The target is a WbqC-like family protein from Piscirickettsia salmonis: MSKIAIMQPYLFPYLGYFQLINLVDIFVFYDDVKYTKSHWYNRNYISENGERSLFTFPVLRNSTSDLIKDIFYSDKLTFYKNKLKKRLKFNYKNNLNIVYDLIDYDINNFNLADYNINTIINISKSFNFTTLFFRSSELSLTAVGRYERIIEICRYFNCNHYANSIGGKNLYDKNKFYDYGLETEFIDCKIDHRFSIIHEIMVFNTSDLIKRVSCEYEIFK

The starting design is a 63-residue minibinder: MLLDDEYYEQIAEKYKNNPELMEKLIEFLKNHPEYAEEMAEAAEKFPEFQELAKLFRKIAEES

This is the structural model for those sequences.
Amino acid sequence: MSKIAIMQPYLFPYLGYFQLINLVDIFVFYDDVKYTKSHWYNRNYISENGERSLFTFPVLRNSTSDLIKDIFYSDKLTFYKNKLKKRLKFNYKNNLNIVYDLIDYDINNFNLADYNINTIINISKSFNFTTLFFRSSELSLTAVGRYERIIEICRYFNCNHYANSIGGKNLYDKNKFYDYGLETEFIDCKIDHRFSIIHEIMVFNTSDLIKRVSCEYEIFK
Amino acid sequence: MLLDDEYYEQIAEKYKNNPELMEKLIEFLKNHPEYAEEMAEAAEKFPEFQELAKLFRKIAEES
């Protein structure tokens, strides 16, 4: 009956992440899987001088066995937030105050997942989404394995439509999901360059941004 | 469930005005009485959602 998406809690993720949130009834932040340094947990792109430019909120030392929910930003986080804000002021003209308020969300404990999840929810609120949000770490999951964990989450919510980003299409054999009664679909964001959502907020007016979130993608089965 | 009062208010306003979304939410809450209880508690904070709060409370109790 209901559609569900399950995705790691990235830092100010790109437009397609929010297209996925809007597409589904239930969105689960996958925070009880292993943290991988090569992903978008603590970094993303903005535009500087017409080019992609990386910003990073450094994290404390961690190991490959650490779960995403157990990762912490550096206690210098305020310095890096202010550094980002100065770069934004130099490179962007509009909605700076909105993005500054978003960046300034205070988590007190420096927990990466807490910060990322709460800022994603705040952005979703500004888009008037009705999506219900959950954390996988709070579901008392017991399954082990890539497919088995996703299947357990979908069964917990009684959802038989599993949605993901197009990047996930090559990671999973959809026939295995079909054998467990799950239909799959994959959203492909129609953009030339992947920038953080904060770029979109500062570049596009509200009506254009809503259109981009609601319409500017394709779905593959 | 990861919702603050402001988001509950936003959801409640939209679901109240859309019978198809409300029907989906009711079906979901019948299968998850713990979330029906959470939504009832949130809705009870708002005078304009007292009837909705009663509905969610009833669903939670009838599980």

The site combines a target helix carrying Ile121 and Lys125, a loop from Asn128 to Thr131, a strand from Leu132 to Arg135, and the neighbouring Tyr156 and Phe157. The binder meets it with its N-terminal loop and first three helices. All structures and effects described here come from computational prediction, not measurement. Substitutions are always in the binder, and each variant is compared with the parent sequence, the best design up to that point.

## Variant 1: p.Gln10Met and p.Glu51Asp

With p.Gln10Met and p.Glu51Asp, the predicted association with the target improves. In binder helix 1, Gln10 hydrogen-bonds to the backbone of target Lys125 and Phe129. Met10 gives up these bonds but still rests against Lys125, whose aliphatic stem may suit a nonpolar partner. Nearby, binder Tyr7 reaches target Ile121 and binder Tyr15 bonds to the target Thr130 backbone, while binder Lys14 loses a backbone bond. Position 51, in helix 4, makes no lasting contact, but neither substitution is tested alone. Both enter the parent sequence.

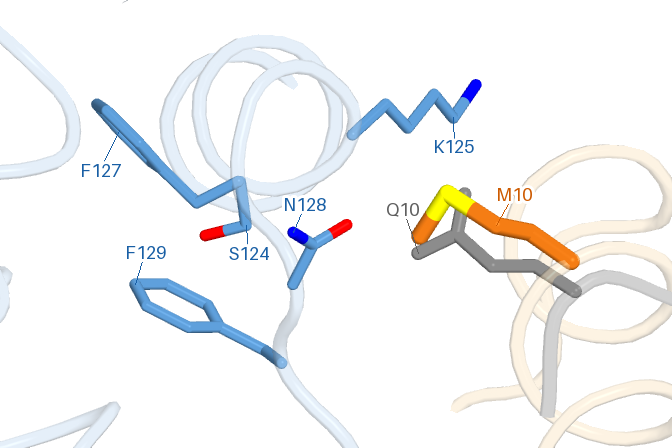
p.Gln10Met near target Lys125, Asn128 and Phe129, with the old side chain gray, the new one orange and target residues blue. Here and below, any dashes link polar atoms that lie close in one sampled model; the text goes by what most predictions agree on, which may be fewer bonds.

## Variant 2: p.Tyr35Asp

If p.Tyr35Asp is made, binding is predicted to be far poorer. Tyr35, in binder helix 3, lies against target Phe134, Tyr156 and Phe157 and hydrogen-bonds to Tyr156. Aspartate offers this aromatic patch a short, charged group instead of a ring, and no reliable complex emerges.

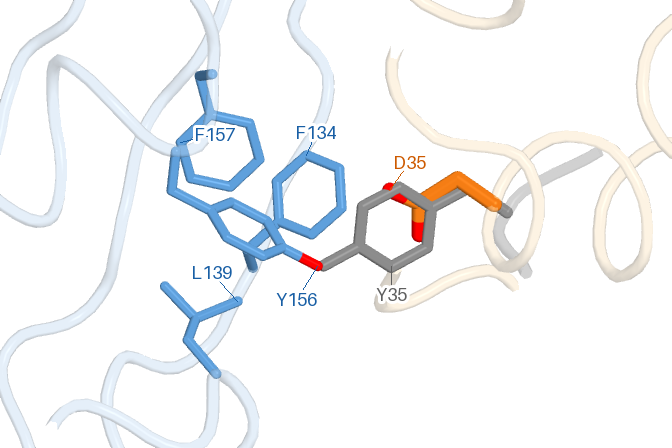
p.Tyr35Asp beside target Phe134, Tyr156 and Phe157.

## Variant 3: p.Asp4Asn

For p.Asp4Asn, the prediction is much poorer binding. Asp4, in the binder's N-terminal loop, forms a salt bridge with target Lys125. Asparagine is similar in size but neutral, and the binder's placement becomes uncertain, suggesting that the charge matters.

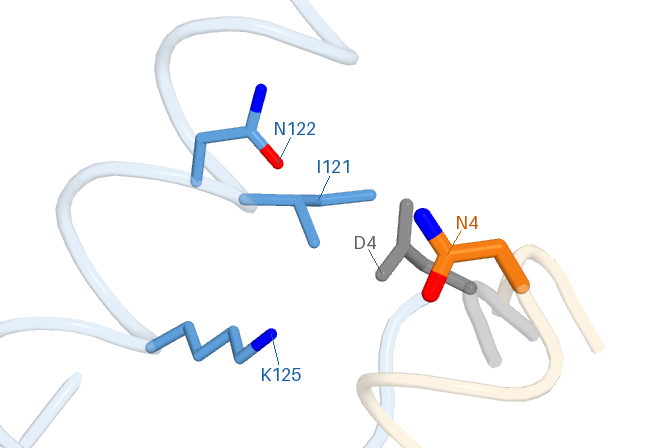
p.Asp4Asn near target Ile121 and Lys125.

## Variant 4: p.Tyr35His

The p.Tyr35His variant has far weaker modelled binding than the parent sequence, and no well-defined position on the target. Histidine keeps a ring, but a smaller, more polar one that probably cannot both cover target Phe134 and reach target Tyr156.

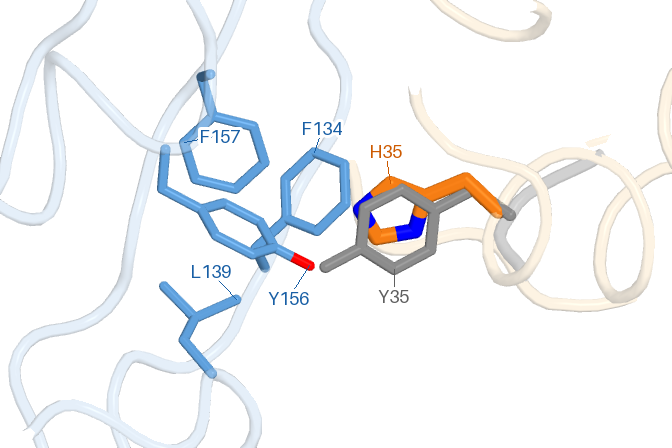
p.Tyr35His overlaid on the parent pose, with target Phe134, Tyr156 and Phe157.

## Variant 5: p.Leu2Arg

Swapping in p.Leu2Arg is expected to leave a much weaker binder. Leu2, in the N-terminal loop, nestles among target Phe29, Ile121, Phe133, Phe134 and Arg135, and its backbone bonds to that of Phe133. Arginine would bring a long, positive side chain into this largely hydrophobic pocket, which may explain why no dependable arrangement is found.

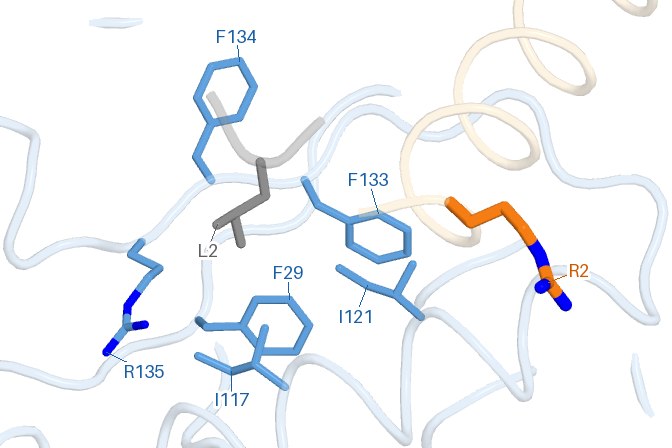
p.Leu2Arg overlaid on the parent pose, with target Phe29, Ile121, Phe133 and Arg135.

## Variant 6: p.Leu21Glu

The p.Leu21Glu variant is predicted to roughly keep the affinity of the parent sequence. Leu21, in binder helix 2, touches target Thr130, whereas Glu21 sits near the like charge of target Asp25. Binder Tyr15 also loses its hold on Thr130. These contacts do not explain the tolerance, and Leu21 is retained.

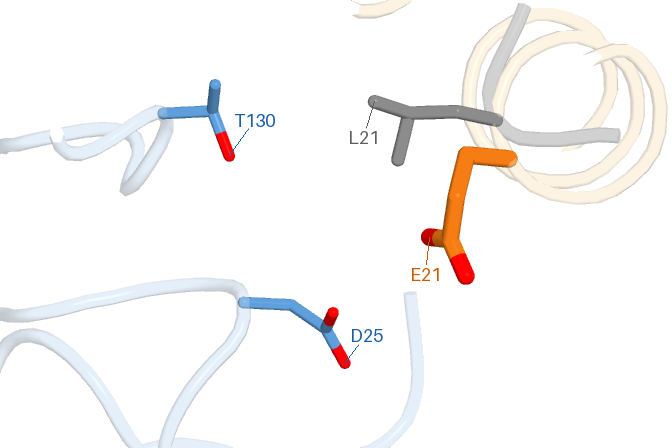
p.Leu21Glu with target Asp25 and Thr130.

## Variant 7: p.Tyr35Ser

With p.Tyr35Ser, the computed association deteriorates sharply, and the binding mode is unresolved. Serine keeps a hydroxyl but lacks the ring that carries it out to target Tyr156 and covers the neighbouring phenylalanines. A hydroxyl alone appears insufficient.

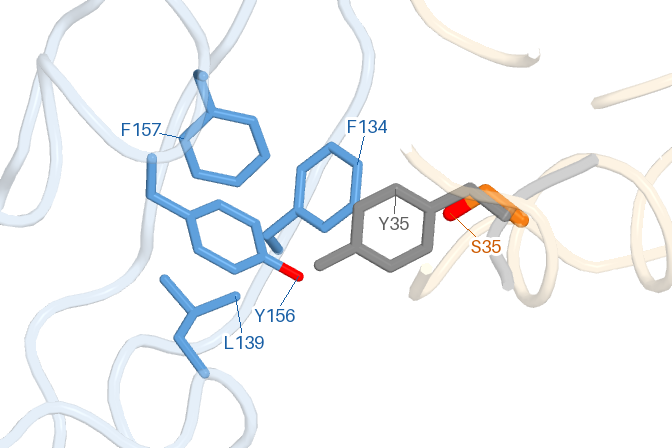
p.Tyr35Ser beside target Phe134, Tyr156 and Phe157.

## Variant 8: p.Lys14Gln

If p.Lys14Gln is made, predicted binding is better. Lys14, in binder helix 1, leans on target Asn128 and Thr130. Gln14 keeps both contacts and adds hydrogen bonds to the backbone of target Asn128 and Phe129. Its amide can both donate and accept, which plausibly suits this exposed loop. Gln14 joins the parent sequence.

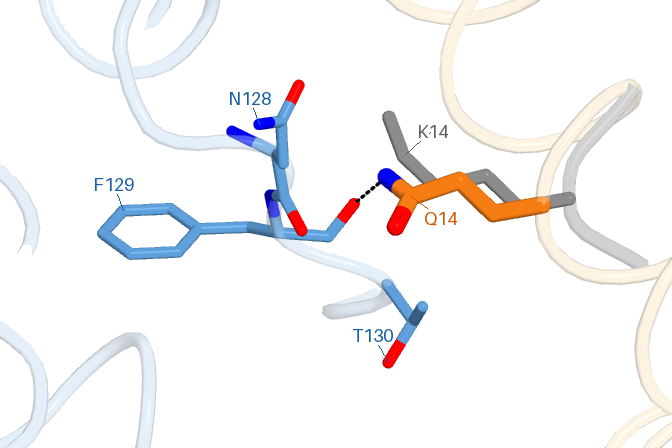
p.Lys14Gln against target Asn128, Phe129 and Thr130.

## Variant 9: p.Asp4Glu

For p.Asp4Glu, the computed result is far poorer binding, with no trustworthy docking. Glutamate keeps the charge that pairs with target Lys125 but adds a methylene group. Taken with p.Asp4Asn, this suggests that the position needs both the charge and the short reach of aspartate.

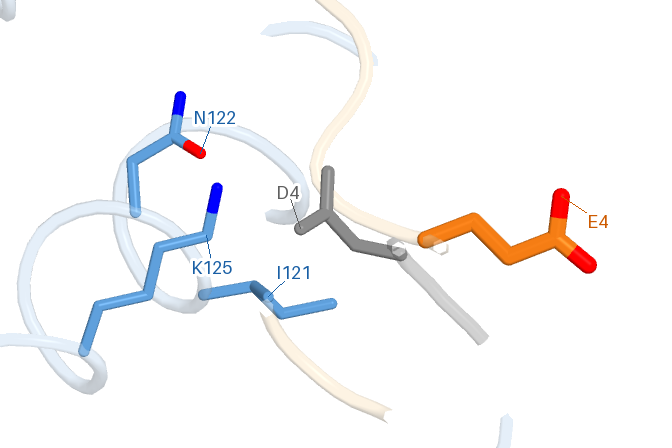
p.Asp4Glu overlaid on the parent pose, near target Ile121 and Lys125.

## Variant 10: p.Phe28Leu

The p.Phe28Leu variant is modelled as binding more strongly than the parent sequence. Phe28, in binder helix 2, touches target Met1, Ile26, Leu132, Phe134 and Phe157, of which Leu28 keeps only Phe157. Binder Lys24 gains a salt bridge to target Asp25, while binder Glu34 loses its bond to target Tyr156 and binder Tyr7 leaves target Ile121. The smaller side chain may let the helix settle better, though the contacts alone do not account for the gain. Leu28 is carried forward.

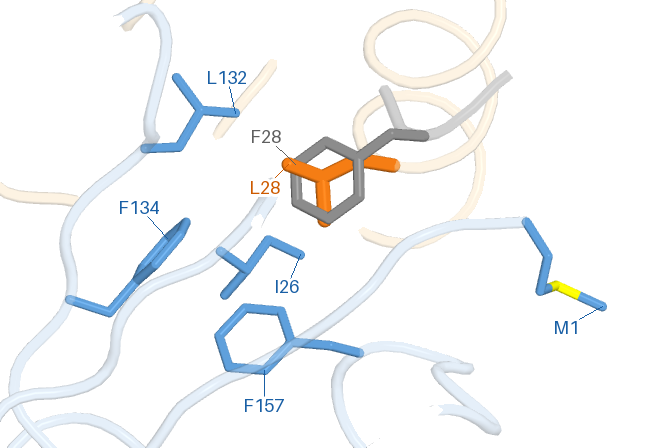
p.Phe28Leu with target Met1, Ile26, Leu132, Phe134 and Phe157.

## Variant 11: p.Gln14His

Swapping in p.Gln14His leaves a weaker binder in the prediction. In the current parent sequence, Gln14 bonds to the backbone of target Asn128; His14 bonds to target Thr130 instead. Binder Ile11 gains contact with target Leu132, but binder Tyr15 and Leu21 both lose Thr130. The rigid ring seems a poorer match for the loop than the flexible amide.

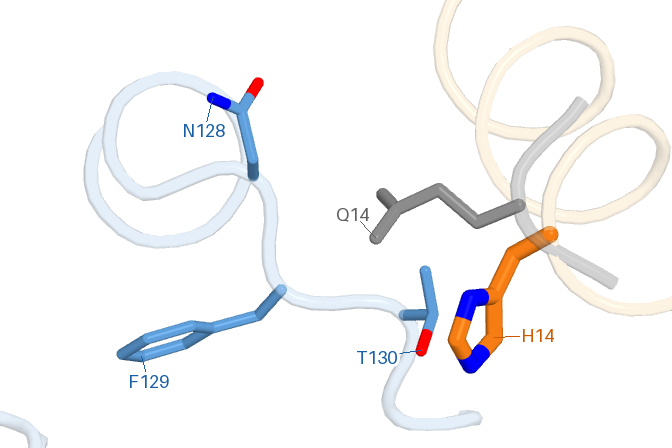
p.Gln14His against target Asn128, Phe129 and Thr130.

## Variant 12: p.Gln14Val

The p.Gln14Val variant is expected to lose considerable affinity. Val14 still touches target Thr130, but its side chain cannot hydrogen-bond to target Asn128, and binder Glu6 no longer lies against target Lys125. The missing bond probably contributes, as may valine's low helix propensity.

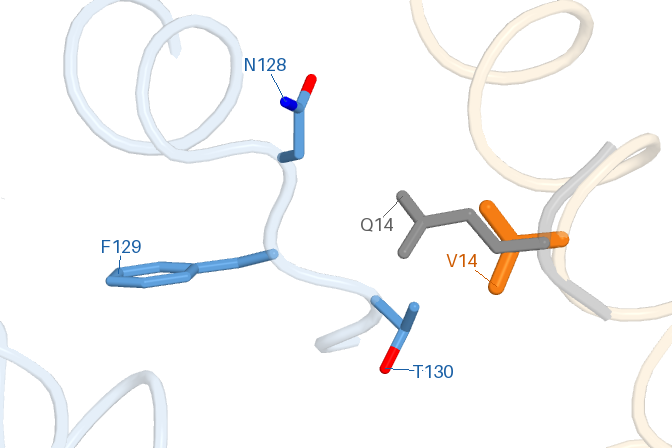
p.Gln14Val against target Asn128, Phe129 and Thr130.

## Variant 13: p.Tyr7Phe

With p.Tyr7Phe, the modelled association deteriorates severely. Tyr7, in binder helix 1, sits against target Lys125 and Phe133 and hydrogen-bonds to the backbone of target Thr131. Removing only the hydroxyl leaves the complex poorly defined, implying that this bond helps fix the helix in place.

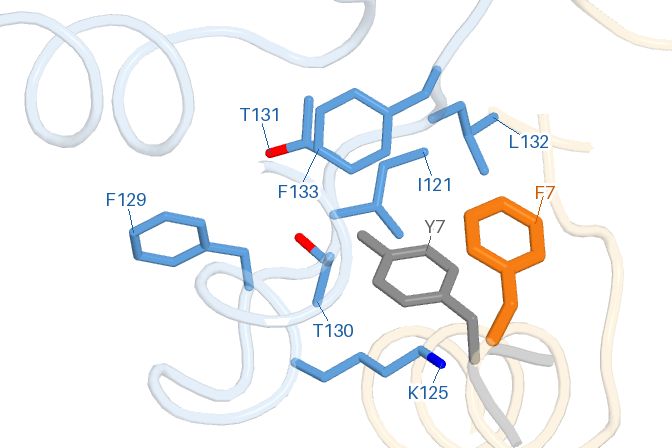
p.Tyr7Phe overlaid on the parent pose, with target Lys125, Thr131 and Phe133.

## Variant 14: p.Leu2Gly and p.Tyr7Gln

If p.Leu2Gly and p.Tyr7Gln are made, binding is predicted to be far poorer, without a convincing orientation. Glycine would empty the pocket beside target Phe29 and Ile121, and glutamine would remove the ring lying on target Phe133. Either could be responsible.

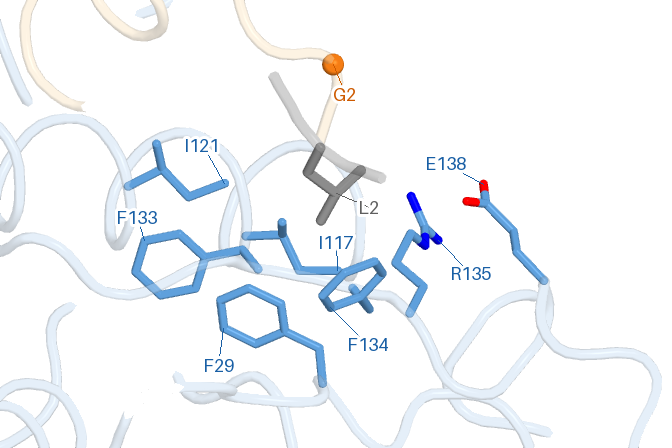
p.Leu2Gly overlaid on the parent pose, with target Phe29, Ile121 and Phe133.

## Variant 15: p.Glu6Tyr and p.Tyr35Leu

For p.Glu6Tyr with p.Tyr35Leu, the forecast is much poorer binding, and the interface cannot be placed reliably. Tyrosine removes the salt bridge from Glu6, in binder helix 1, to target Lys125. Leu35 is hydrophobic but cannot bond to target Tyr156. The result fits the other substitutions at position 35, although the two effects cannot be separated.

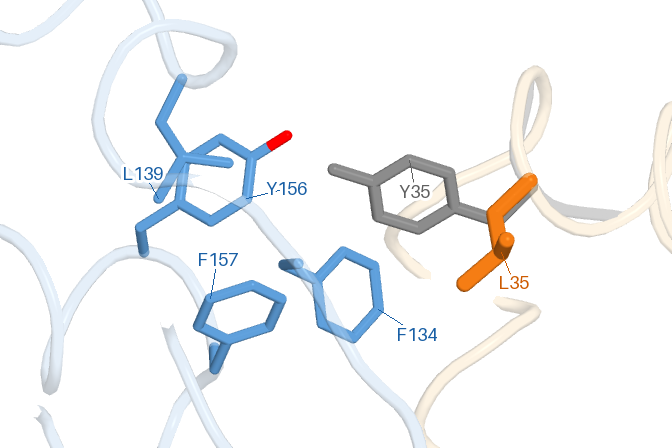
p.Tyr35Leu overlaid on the parent pose, with target Phe134, Tyr156 and Phe157.

## Variant 16: p.Leu2Ile and p.Asp4Ala

The variant combining p.Leu2Ile and p.Asp4Ala has far weaker predicted binding than the parent sequence, and no credible bound structure. Isoleucine branches closer to the backbone and may fit the pocket at target Phe133 differently. Alanine removes the salt bridge to target Lys125, which could suffice, so isoleucine's own effect remains unknown.

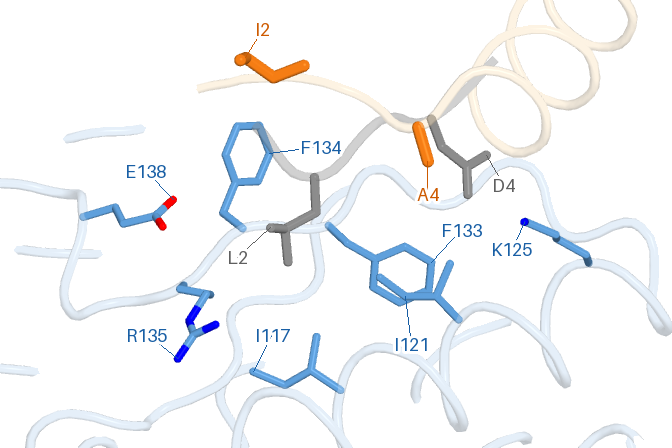
p.Leu2Ile and p.Asp4Ala overlaid on the parent pose, with target Ile121, Lys125 and Phe133.

## Variant 17: p.Met10Gln and p.Asn31Gln

Swapping in p.Met10Gln and p.Asn31Gln is expected to leave a much weaker binder. Gln10 regains a bond to the target Lys125 backbone but loses Met10's contact with target Asn128, and binder Leu2 slips off target Ile121. In helix 2, Asn31 only grazes target Asn158, and Gln31 brushes Tyr156 and Phe157 as well. Together with variant 1, this hints that methionine suits position 10, without isolating it.

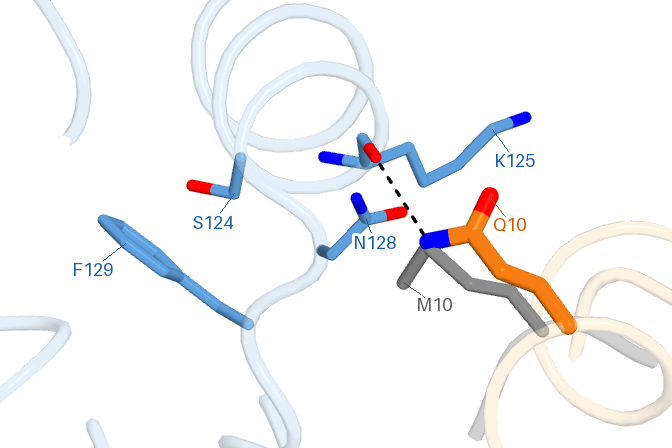
p.Met10Gln near target Lys125, Asn128 and Phe129.

## Variant 18: p.Met10Arg and p.Leu21Phe

The variant with p.Met10Arg and p.Leu21Phe is predicted to lose much affinity, and its placement is unclear. Arg10 would put a positive charge beside target Lys125, while Phe21 would add bulk at target Thr130. Repulsion and crowding are both plausible causes.

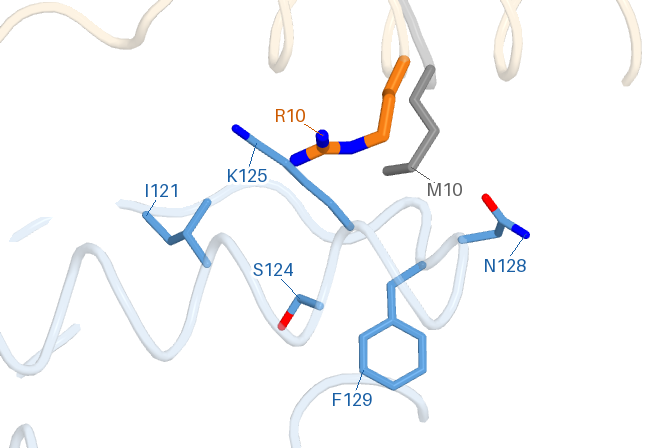
p.Met10Arg overlaid on the parent pose, near target Lys125 and Asn128.

## The final design

The best design is variant 10, carrying p.Gln10Met, p.Lys14Gln, p.Phe28Leu and p.Glu51Asp: MLLDDEYYEMIAEQYKNNPELMEKLIELLKNHPEYAEEMAEAAEKFPEFQDLAKLFRKIAEES

Its interface is confidently modelled, and its predicted binding is far better than that of the starting design.

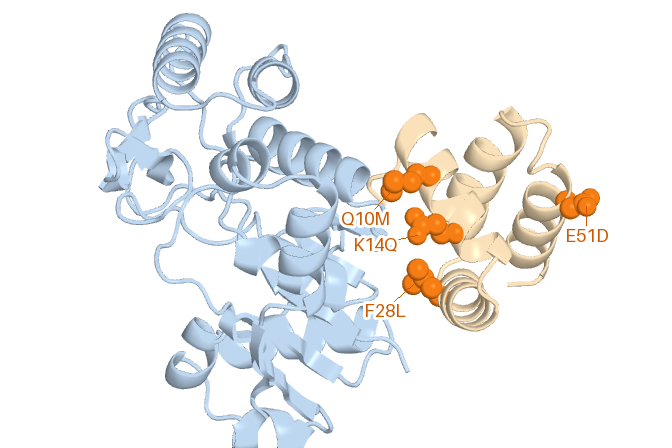
The final complex, with the target pale blue, the binder pale orange and side chains that differ from the start as orange spheres.

The predictions favor a binder anchored by Leu2 in the hydrophobic pocket around target Phe133, Asp4 paired with target Lys125, Tyr7 bonded to the target Thr131 backbone, and Tyr35 against target Phe134 and Tyr156. Around these anchors, they favor glutamine at binder position 14 for the target loop backbone, leucine over phenylalanine at 28 and, less certainly, methionine at 10. Binder Glu6 and Lys24 supply further salt bridges, to target Lys125 and Asp25, and position 21 tolerates glutamate.

They disfavor arginine at binder position 2, a neutral or longer side chain at 4, loss of the hydroxyl at 7, histidine or valine at 14, and smaller replacements at 35. At positions 4 and 7, even the most conservative substitutions are predicted to be costly.